# Swapping side chains on a minibinder for a Bacillales kinase domain

The surface this binder covers is a patchwork of loops, strands and helices, with hydrophobic side chains set among charged and polar ones. It belongs to a protein kinase domain-containing protein from Bacillales. The binder is a 66-residue miniprotein with an N-terminal loop and two helices. Every structure and binding outcome here is computed, and none has been measured.

Target sequence: MWSITNDKERIHQPNKSTMLSRQEIKAIESWISQMGKFQFYKTAGQKMSTARKTLKFKYKILGHGFNRVVYDLNNGYILKVAFSEVGLISNANEAYIYNNCNKEVKEYFCPVKEYGTGWIIMKKVDTKVPFAIKEYTKLIKLELKFLRYGIIPIDLRLENVGYNENDEMVVIDYGLFTLDLKSPVLRWLV

Starting binder sequence: MYGDSSADENDPTLAGKIKRAFNSIREKLQEDAYLAQKAGDREAIIKIYLALKANQESDVLVKMAQ

A model of the two together, with the target as the first chain:
């Protein structure tokens, strides 16, 4: 019971992490509770300034925009924290797609390790893809494969891919990818 | 995503202004994609997918010209 209960407890307790402390999770919760105010910021920089005061993380920031900030956890993983409603659904989509996509395409997604309310932890990909014909051709082939397996790869572009440790192109931002509308899965997007 | 969007906010050159315009359009289309997905509107999802592809292709062409 305790072994099975512990696994179910992790699955059914939506905001726990093996990599983030309870204090860090509470900081994210506090930040997300201020979501209504995010709509009035004009720039991603203004959002980031406010987020620094609330999150107070010591992690290096790898990048940010209007929808999410990305931290380096310094353990081979990165943390994405939502900055908007789009950021929240992007985290949820990445977790869902990675855990539910056709196995023929799973290798092309950056692995999701853990997730909770307002945050997702994914494997860090260090190698950027250059803007070159060869890489663009690979991207088009990958896009066609996604479409064949019922995934509409919204906003797929070279800035959203990287090379993994095996020199294979993987998608590092698939937050707006959509499963085929004939699937009932789209109705659970909260 | 691991991106550099904040660096573009302050570039006063023509290239910087053009890049901010592409980013602004993309951000609006990302919002539209979220709303279309929430509504289950497949036709809108496809249109937005194609619009984002067109925006990406134009952005790539501008970057190559620099």
């Amino acid at each position: 019971m305790w072994s099975i209960t512990n696994d179910k407890e992790r699955i059914h307790q939506p905001n726990k992490s093996t990599m983030l402390s309870r204090q860090e999770i509470k900081a994210i919760e506090s930040w997300i509770s201020q979501m209504g105010k995010f709509q009035f910021y004009k720039t991603a920089g203004q959002k980031m300034s406010t987020a620094r005061k609330t999150l107070k993380f010591k992690y290096k920031i790898l990048g940010h925009g209007f929808n999410r900030v990305v931290y380096d956890l310094n353990n081979g993983y990165i943390l994405k924290v939502a900055f908007s409603e789009v950021g929240l659904i992007s985290n949820a989509n990445e977790a869902y797609i990675y855990n539910n996509c056709n196995k023929e395409v799973k290798e092309y997604f950056c692995p999701v390790k853990e997730y909770g309310t307002g945050w997702i932890i994914m494997k860090k990909v260090d190698t950027k893809v250059p803007f070159a014909i060869k890489e663009y051709t690979k991207l088009i082939k990958l896009e066609l494969k996604f479409l064949r397996y019922g995934i509409i790869p919204i906003d797929l572009r070279l800035e959203n891919v990287g090379y993994n440790e095996n020199d294979e192109m993987v998608v590092i931002d698939y937050g707006l990818f959509t499963l085929d509308l004939k699937s009932p899965v789209l109705r659970w997007l909260v | 995503m691991y991106g550099d969007s904040s660096a573009d906010e302050n570039d006063p050159t023509l290239a910087g202004k053009i890049k901010r315009a592409f980013n602004s359009i993309r951000e609006k289309l990302q919002e539209d994609a979220y709303l279309a997905q929430k509504a289950g509107d497949r036709e809108a999802i496809i249109k937005i997918y194609l619009a984002l592809k067109a925006n990406q292709e134009s952005d790539v062409l501008v970057k190559m010209a620099q």

Each variant is made from the best design so far, called the parent sequence, and is compared with it. Residues belong to the binder unless marked as the target's. The swaps come in pairs, so each outcome reflects both together.

## Y34I + K53Y

What happens when helix 1 gives up a tyrosine and helix 2 gains one?

Result: Computed binding goes down, and the parent sequence stays. Y34 lies against target E85, V86 and I89, whereas isoleucine leaves target E85 and reaches target L176. Y53 still touches target E143 but cannot form lysine's salt bridge. Either loss could be responsible, and a new contact between V60 and target Y136 does not make up the difference.

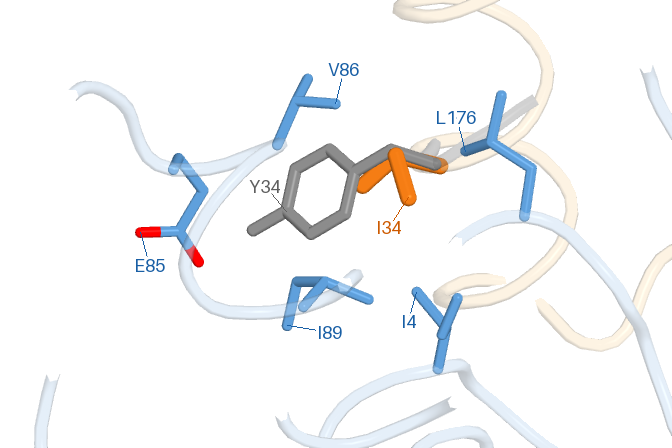
Y34I beside target E85, V86, I89 and L176, with the old side chain gray, the new one orange and target residues blue. The close-ups each come from a single predicted structure, whose polar contacts are dashed; some don't hold up in repeat predictions, and the text doesn't count them.

## Y2M + G40W

How does the binder fare with methionine at loop position 2 and tryptophan between the helices?

Result: It is a far poorer predicted binder, and both swaps are dropped. Y2 nestles among target L62, V70, I78 and I172, while G40 has no lasting contact. The variant cannot be placed reliably on the target, so its contacts are unknown. Methionine may fill the hydrophobic site less well than a ring, or the connecting loop may need glycine's flexibility.

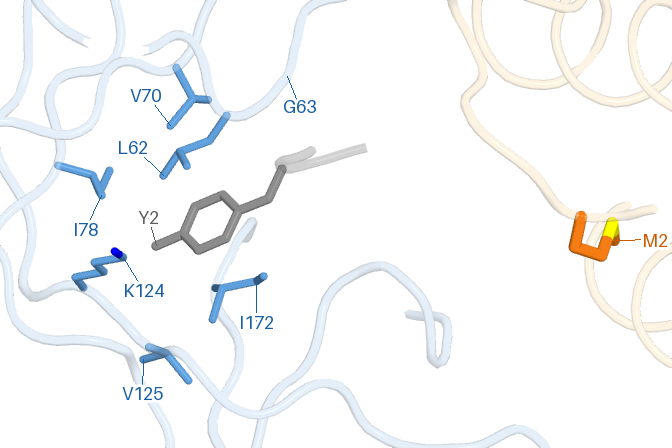
Y2M, with the variant laid onto the parent's pose, among target L62, V70, I78 and I172.

## M1G + I48V

What comes of trimming both the first residue and a side chain in helix 2?

Result: Computed binding goes up, and this variant becomes the parent sequence. M1 only grazes target E159, but G1 forms a backbone-to-backbone hydrogen bond with it, perhaps because glycine lets the chain end settle closer. V48 brushes target I154, where I48 has no consistent contact. Neither swap can be credited alone.

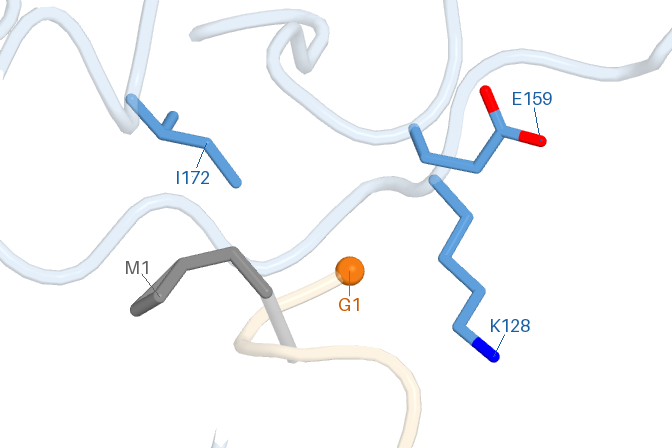
M1G, with the old binder laid onto the new pose, near target K128, E159 and I172.

## R26G + L52I

What if helix 1 loses an arginine side chain while a helix 2 leucine becomes isoleucine?

Result: The variant is predicted to bind far more weakly and is set aside. In the parent sequence, R26 rests on target F66 and R157, and L52 on target D155. Now the binder shifts: G26 skims target V190, I52 meets target L189 and V190, and Q30 loses its hydrogen bond to target D155. Glycine may both remove packing and loosen the helix.

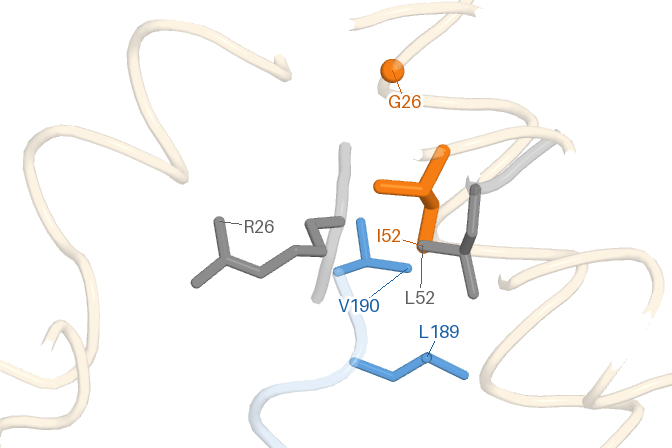
L52I and R26G, with the old binder laid onto the new pose, near target L189 and V190.

## R42Q + K63E

How does helix 2 respond when one positive charge is neutralized and another reversed?

Result: This pair is inferior by the score, so the parent sequence stands. R42 gives up its salt bridge to target D180, and glutamine leans on target L181 instead. K63 pairs with target E159 and lies against target F131, whereas E63 keeps only a faint touch on that ring. Losing either charge pair could explain the decline.

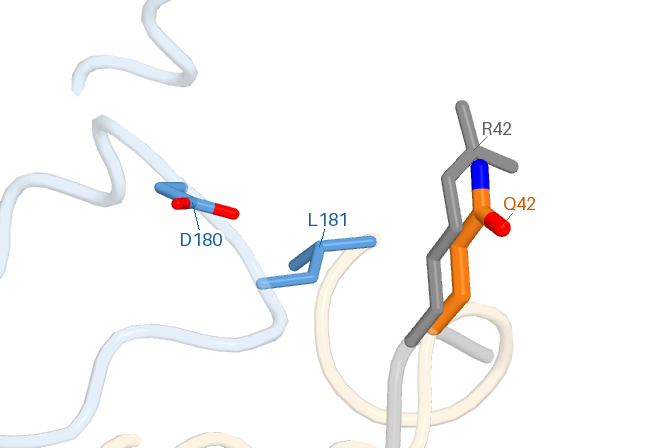
R42Q beside target D180 and L181.

## D4G + R42E

What does an acid at position 42 do alongside a glycine in the N-terminal loop?

Result: Predicted binding weakens, and neither swap is kept. G4 preserves the backbone hydrogen bond that D4 makes with target H64. E42, like Q42, exchanges the salt bridge with target D180 for contact with target L181. That shared loss suggests a positive charge helps here, although neither variant changes position 42 alone.

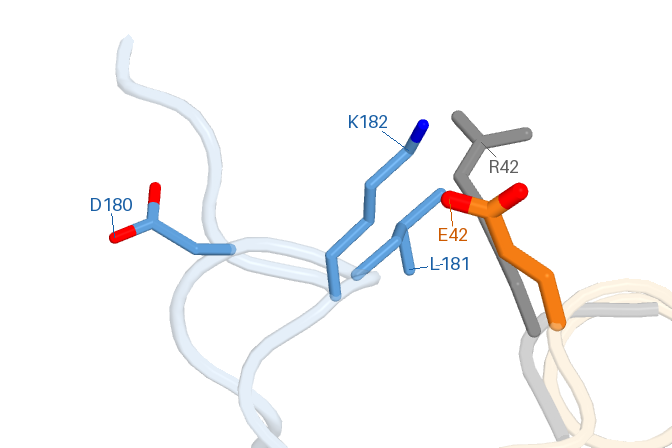
R42E beside target D180, L181 and K182.

## R26E + K38Y

What follows when two basic residues in helix 1 become glutamate and tyrosine?

Result: Computed binding falls sharply, and the parent sequence is retained. No dependable bound arrangement emerges, so there are no new contacts to read. In the parent, K38 has no regular target partner, while R26 lies against target F66 and R157. That makes R26E the likelier cause, without proving it.

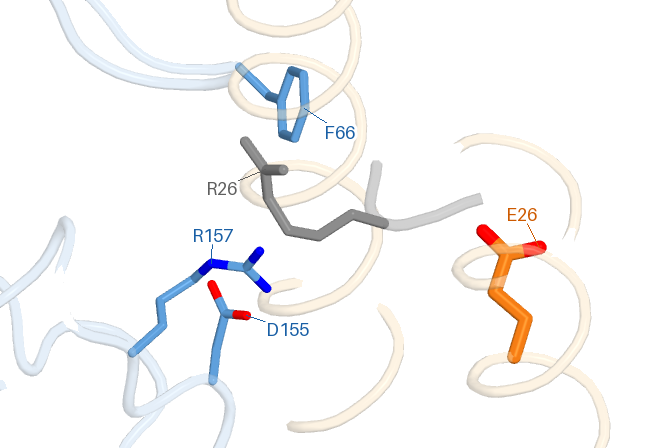
R26E, with the variant laid onto the parent's pose, near target F66, D155 and R157.

## D4N + Q30E

Does it matter if a negative charge moves from the N-terminal loop to helix 1?

Result: The variant is a much poorer predicted binder and is discarded. N4 keeps the backbone bond to target H64. Q30 hydrogen-bonds to target N67 and D155 and touches target F66 and L176, but E30 retains only the leucine contact. Glutamate lacks the amide's hydrogen-bond donor and brings a negative charge close to target D155, so repulsion is a plausible cause.

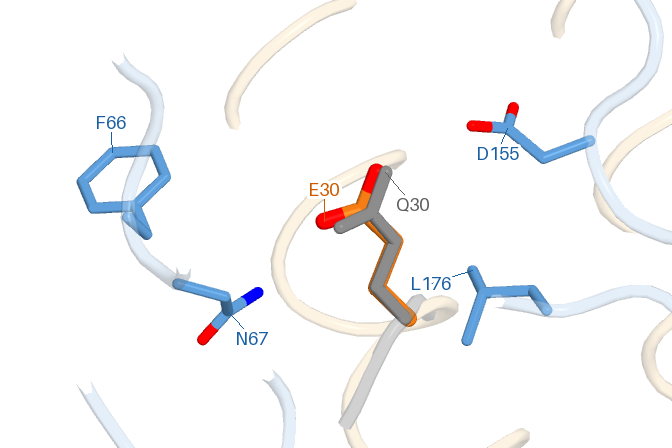
Q30E among target F66, N67, D155 and L176.

## K38L + E57Y

What happens when two charged residues without stable target contacts become more hydrophobic?

Result: Binding is predicted to be far weaker, and the parent sequence stays. L38 remains unengaged, while Y57 in helix 2 meets target Y136 and I140 and hydrogen-bonds to target E143. The binder shifts, however, parting R26 from target R157 and E27 from target F66. The new contacts may come at the expense of the overall fit.

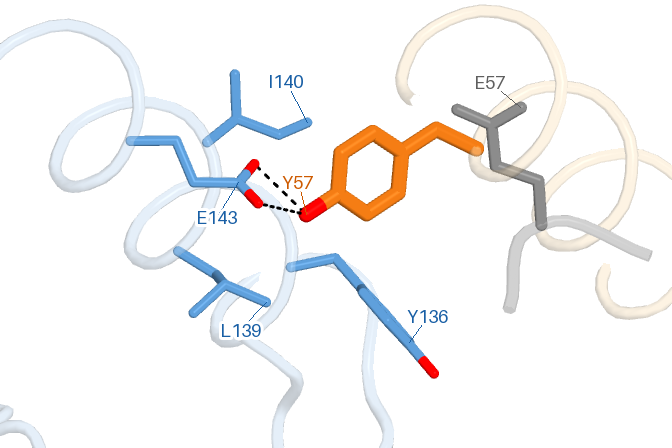
E57Y beside target Y136, L139, I140 and E143.

## Q56N + V60A

What is the effect of shortening two side chains a turn apart in helix 2?

Result: This variant is predicted to bind more tightly and becomes the parent sequence. N56 keeps glutamine's contact with target R157 and adds a hydrogen bond to target D155. V60 sits against target F131, whereas A60 only brushes target F131 and Y136. The shorter amide may suit this charged loop better, though alanine's share cannot be separated.

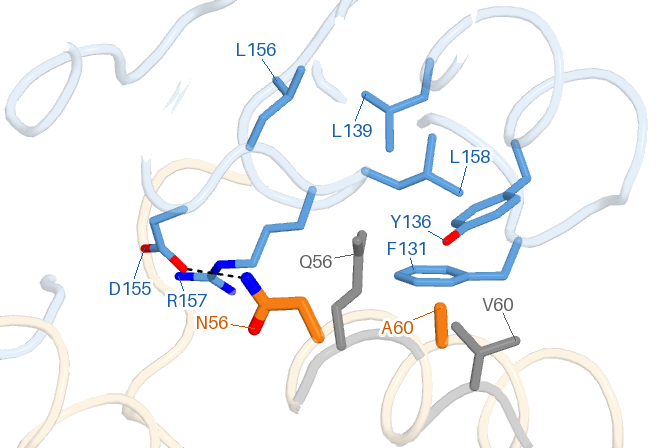
Q56N and V60A near target F131, Y136, D155 and R157.

## I45M + L52Y

How do a flexible methionine and a broad aromatic ring fare in helix 2?

Result: Computed binding is about level, and the swaps are not carried forward. M45 touches target T178 just as isoleucine does. Y52 extends leucine's contact with target D155 to target I154 and L176, while Q30 loses its hold on target D155 and L176. The gains and losses may cancel.

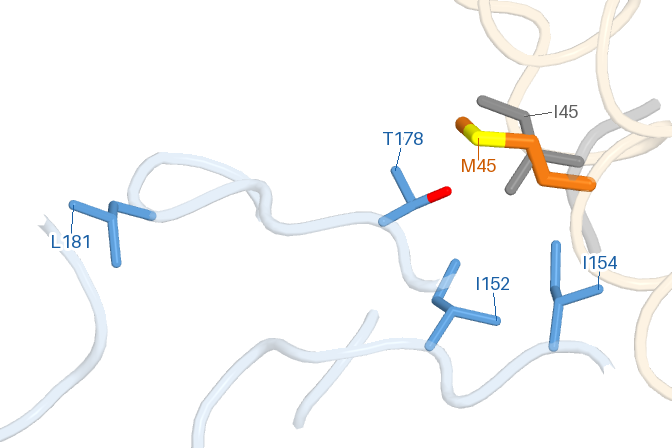
I45M among target I152, I154, T178 and L181.

## Q37L + K63R

What if an amide in helix 1 turns hydrophobic while a helix 2 lysine becomes arginine?

Result: Predicted binding hardly changes, so the parent sequence remains. Q37 hydrogen-bonds to target N93, T178 and the backbone of target L176. Leucine instead rests against target L176 and T178, and this packing may compensate for the missing bonds. R63 preserves both the salt bridge to target E159 and the contact with target F131.

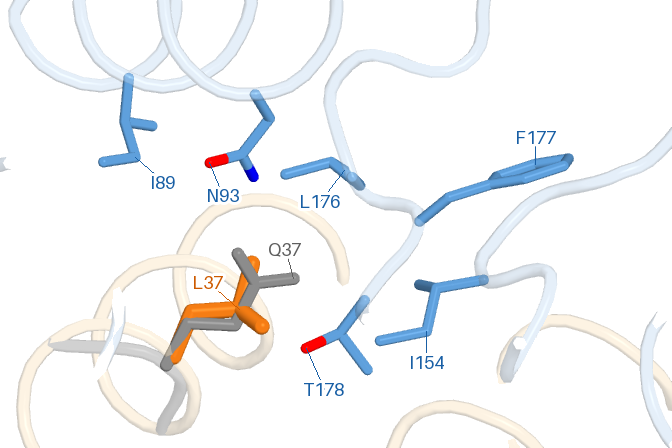
Q37L near target N93, L176, F177 and T178.

## N56M + E57K

What comes of placing methionine at position 56 and reversing the charge next door?

Result: Computed binding drops, and the pair is left behind. M56 lies against target Y136 and R157 but cannot replace asparagine's hydrogen bond to target D155. K57 loses glutamate's slight contact with target Y136. Neither glutamine nor methionine makes that bond at position 56, which may explain why the design with asparagine ranks above both.

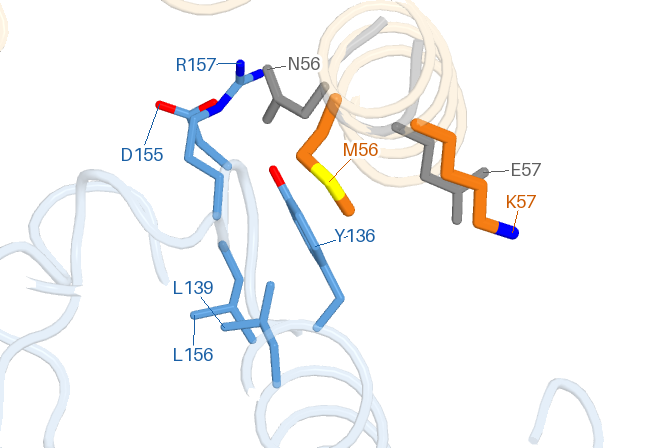
N56M and E57K near target Y136, D155 and R157.

## S5F + L52I

How does L52I behave when its partner is a phenylalanine in the N-terminal loop?

Result: The variant is comparable by the score, and the parent sequence is kept. S5 scarcely reaches target H64, whereas F5 lies against it and forms a backbone hydrogen bond. I52 keeps leucine's contact with target D155, and Q37 loses its bond to target N93. Since L52I is tolerated here, R26G looks the likelier cause of the earlier large drop, although the surrounding sequences differ.

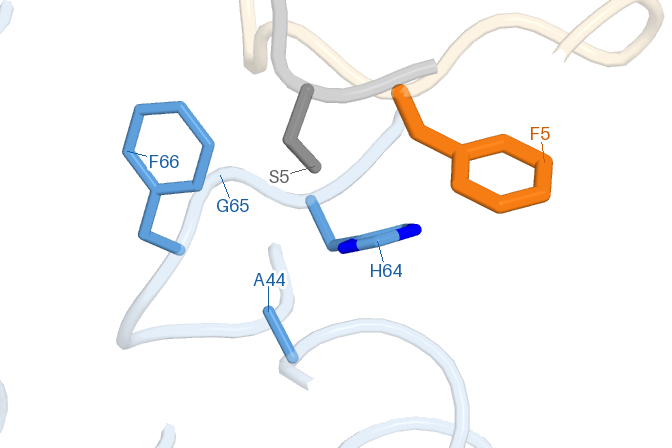
S5F beside target H64, G65 and F66.

## R26E + A33L

What happens when glutamate at position 26 comes with a larger side chain at position 33?

Result: Computed binding goes down steeply, and neither swap is adopted. R26 sits near the like-charged target R157. E26 forms a salt bridge with that residue, but also lies close to the acidic target D155. L33 touches target I154 and L176 as alanine does, while Q30 and Q37 lose hydrogen bonds to target D155 and N93, respectively. Repulsion between the acids or crowding by leucine may outweigh the new charge pair.

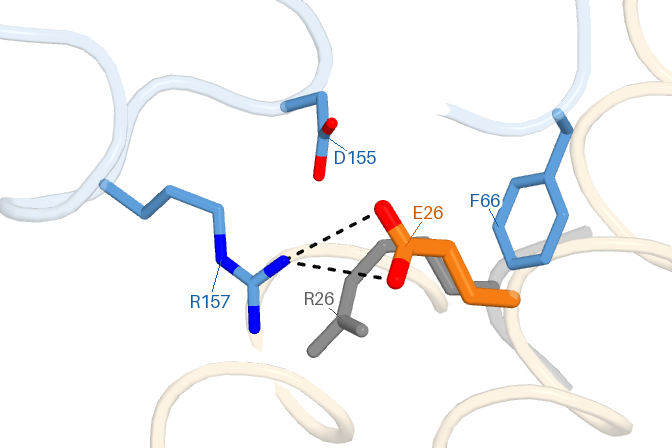
R26E beside target F66, D155 and R157.

## The final design: M1G + I48V + Q56N + V60A

The best design in the series carries these four swaps. It is a far better predicted binder than the start, and its interface is modelled with confidence.

Final binder sequence: GYGDSSADENDPTLAGKIKRAFNSIREKLQEDAYLAQKAGDREAIIKVYLALKANNESDALVKMAQ

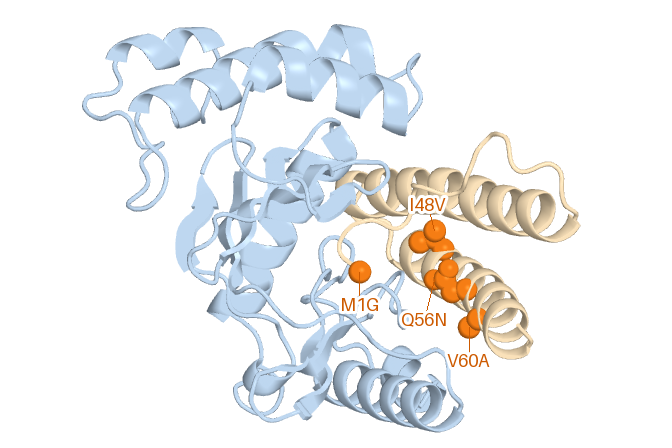
The whole final complex, with the target pale blue, the binder pale orange and side chains that differ from the start as orange spheres.

## What this target wants from a binder

At the N-terminus, the predictions favor G1, whose backbone bonds to target E159, and an aromatic Y2 among target L62, V70, I78 and I172.

In helix 1, they favor a long R26 against target F66 and R157, a neutral amide at position 30 bonding to target D155, a small A33, and Y34 across target E85, V86 and I89. Position 37 appears to accept glutamine or leucine.

In helix 2, the favored design has a short amide at position 56 for target D155, smaller side chains at 48 and 60, and positive charges at 53 and 63 facing target E143 and E159. Arginine also seems preferable at 42, though its salt bridge is absent from the final contacts. Y49, never varied, bonds to target E143 and covers a hydrophobic patch, while positions 45 and 52 seem to tolerate other hydrophobic residues.

The predictions argue against acids at 26 or 30 near target D155, glycine at 26, and giving up the salt bridges of helix 2. They also suggest avoiding added bulk that wins local contacts but moves the whole binder. Each of these preferences is inferred from paired swaps.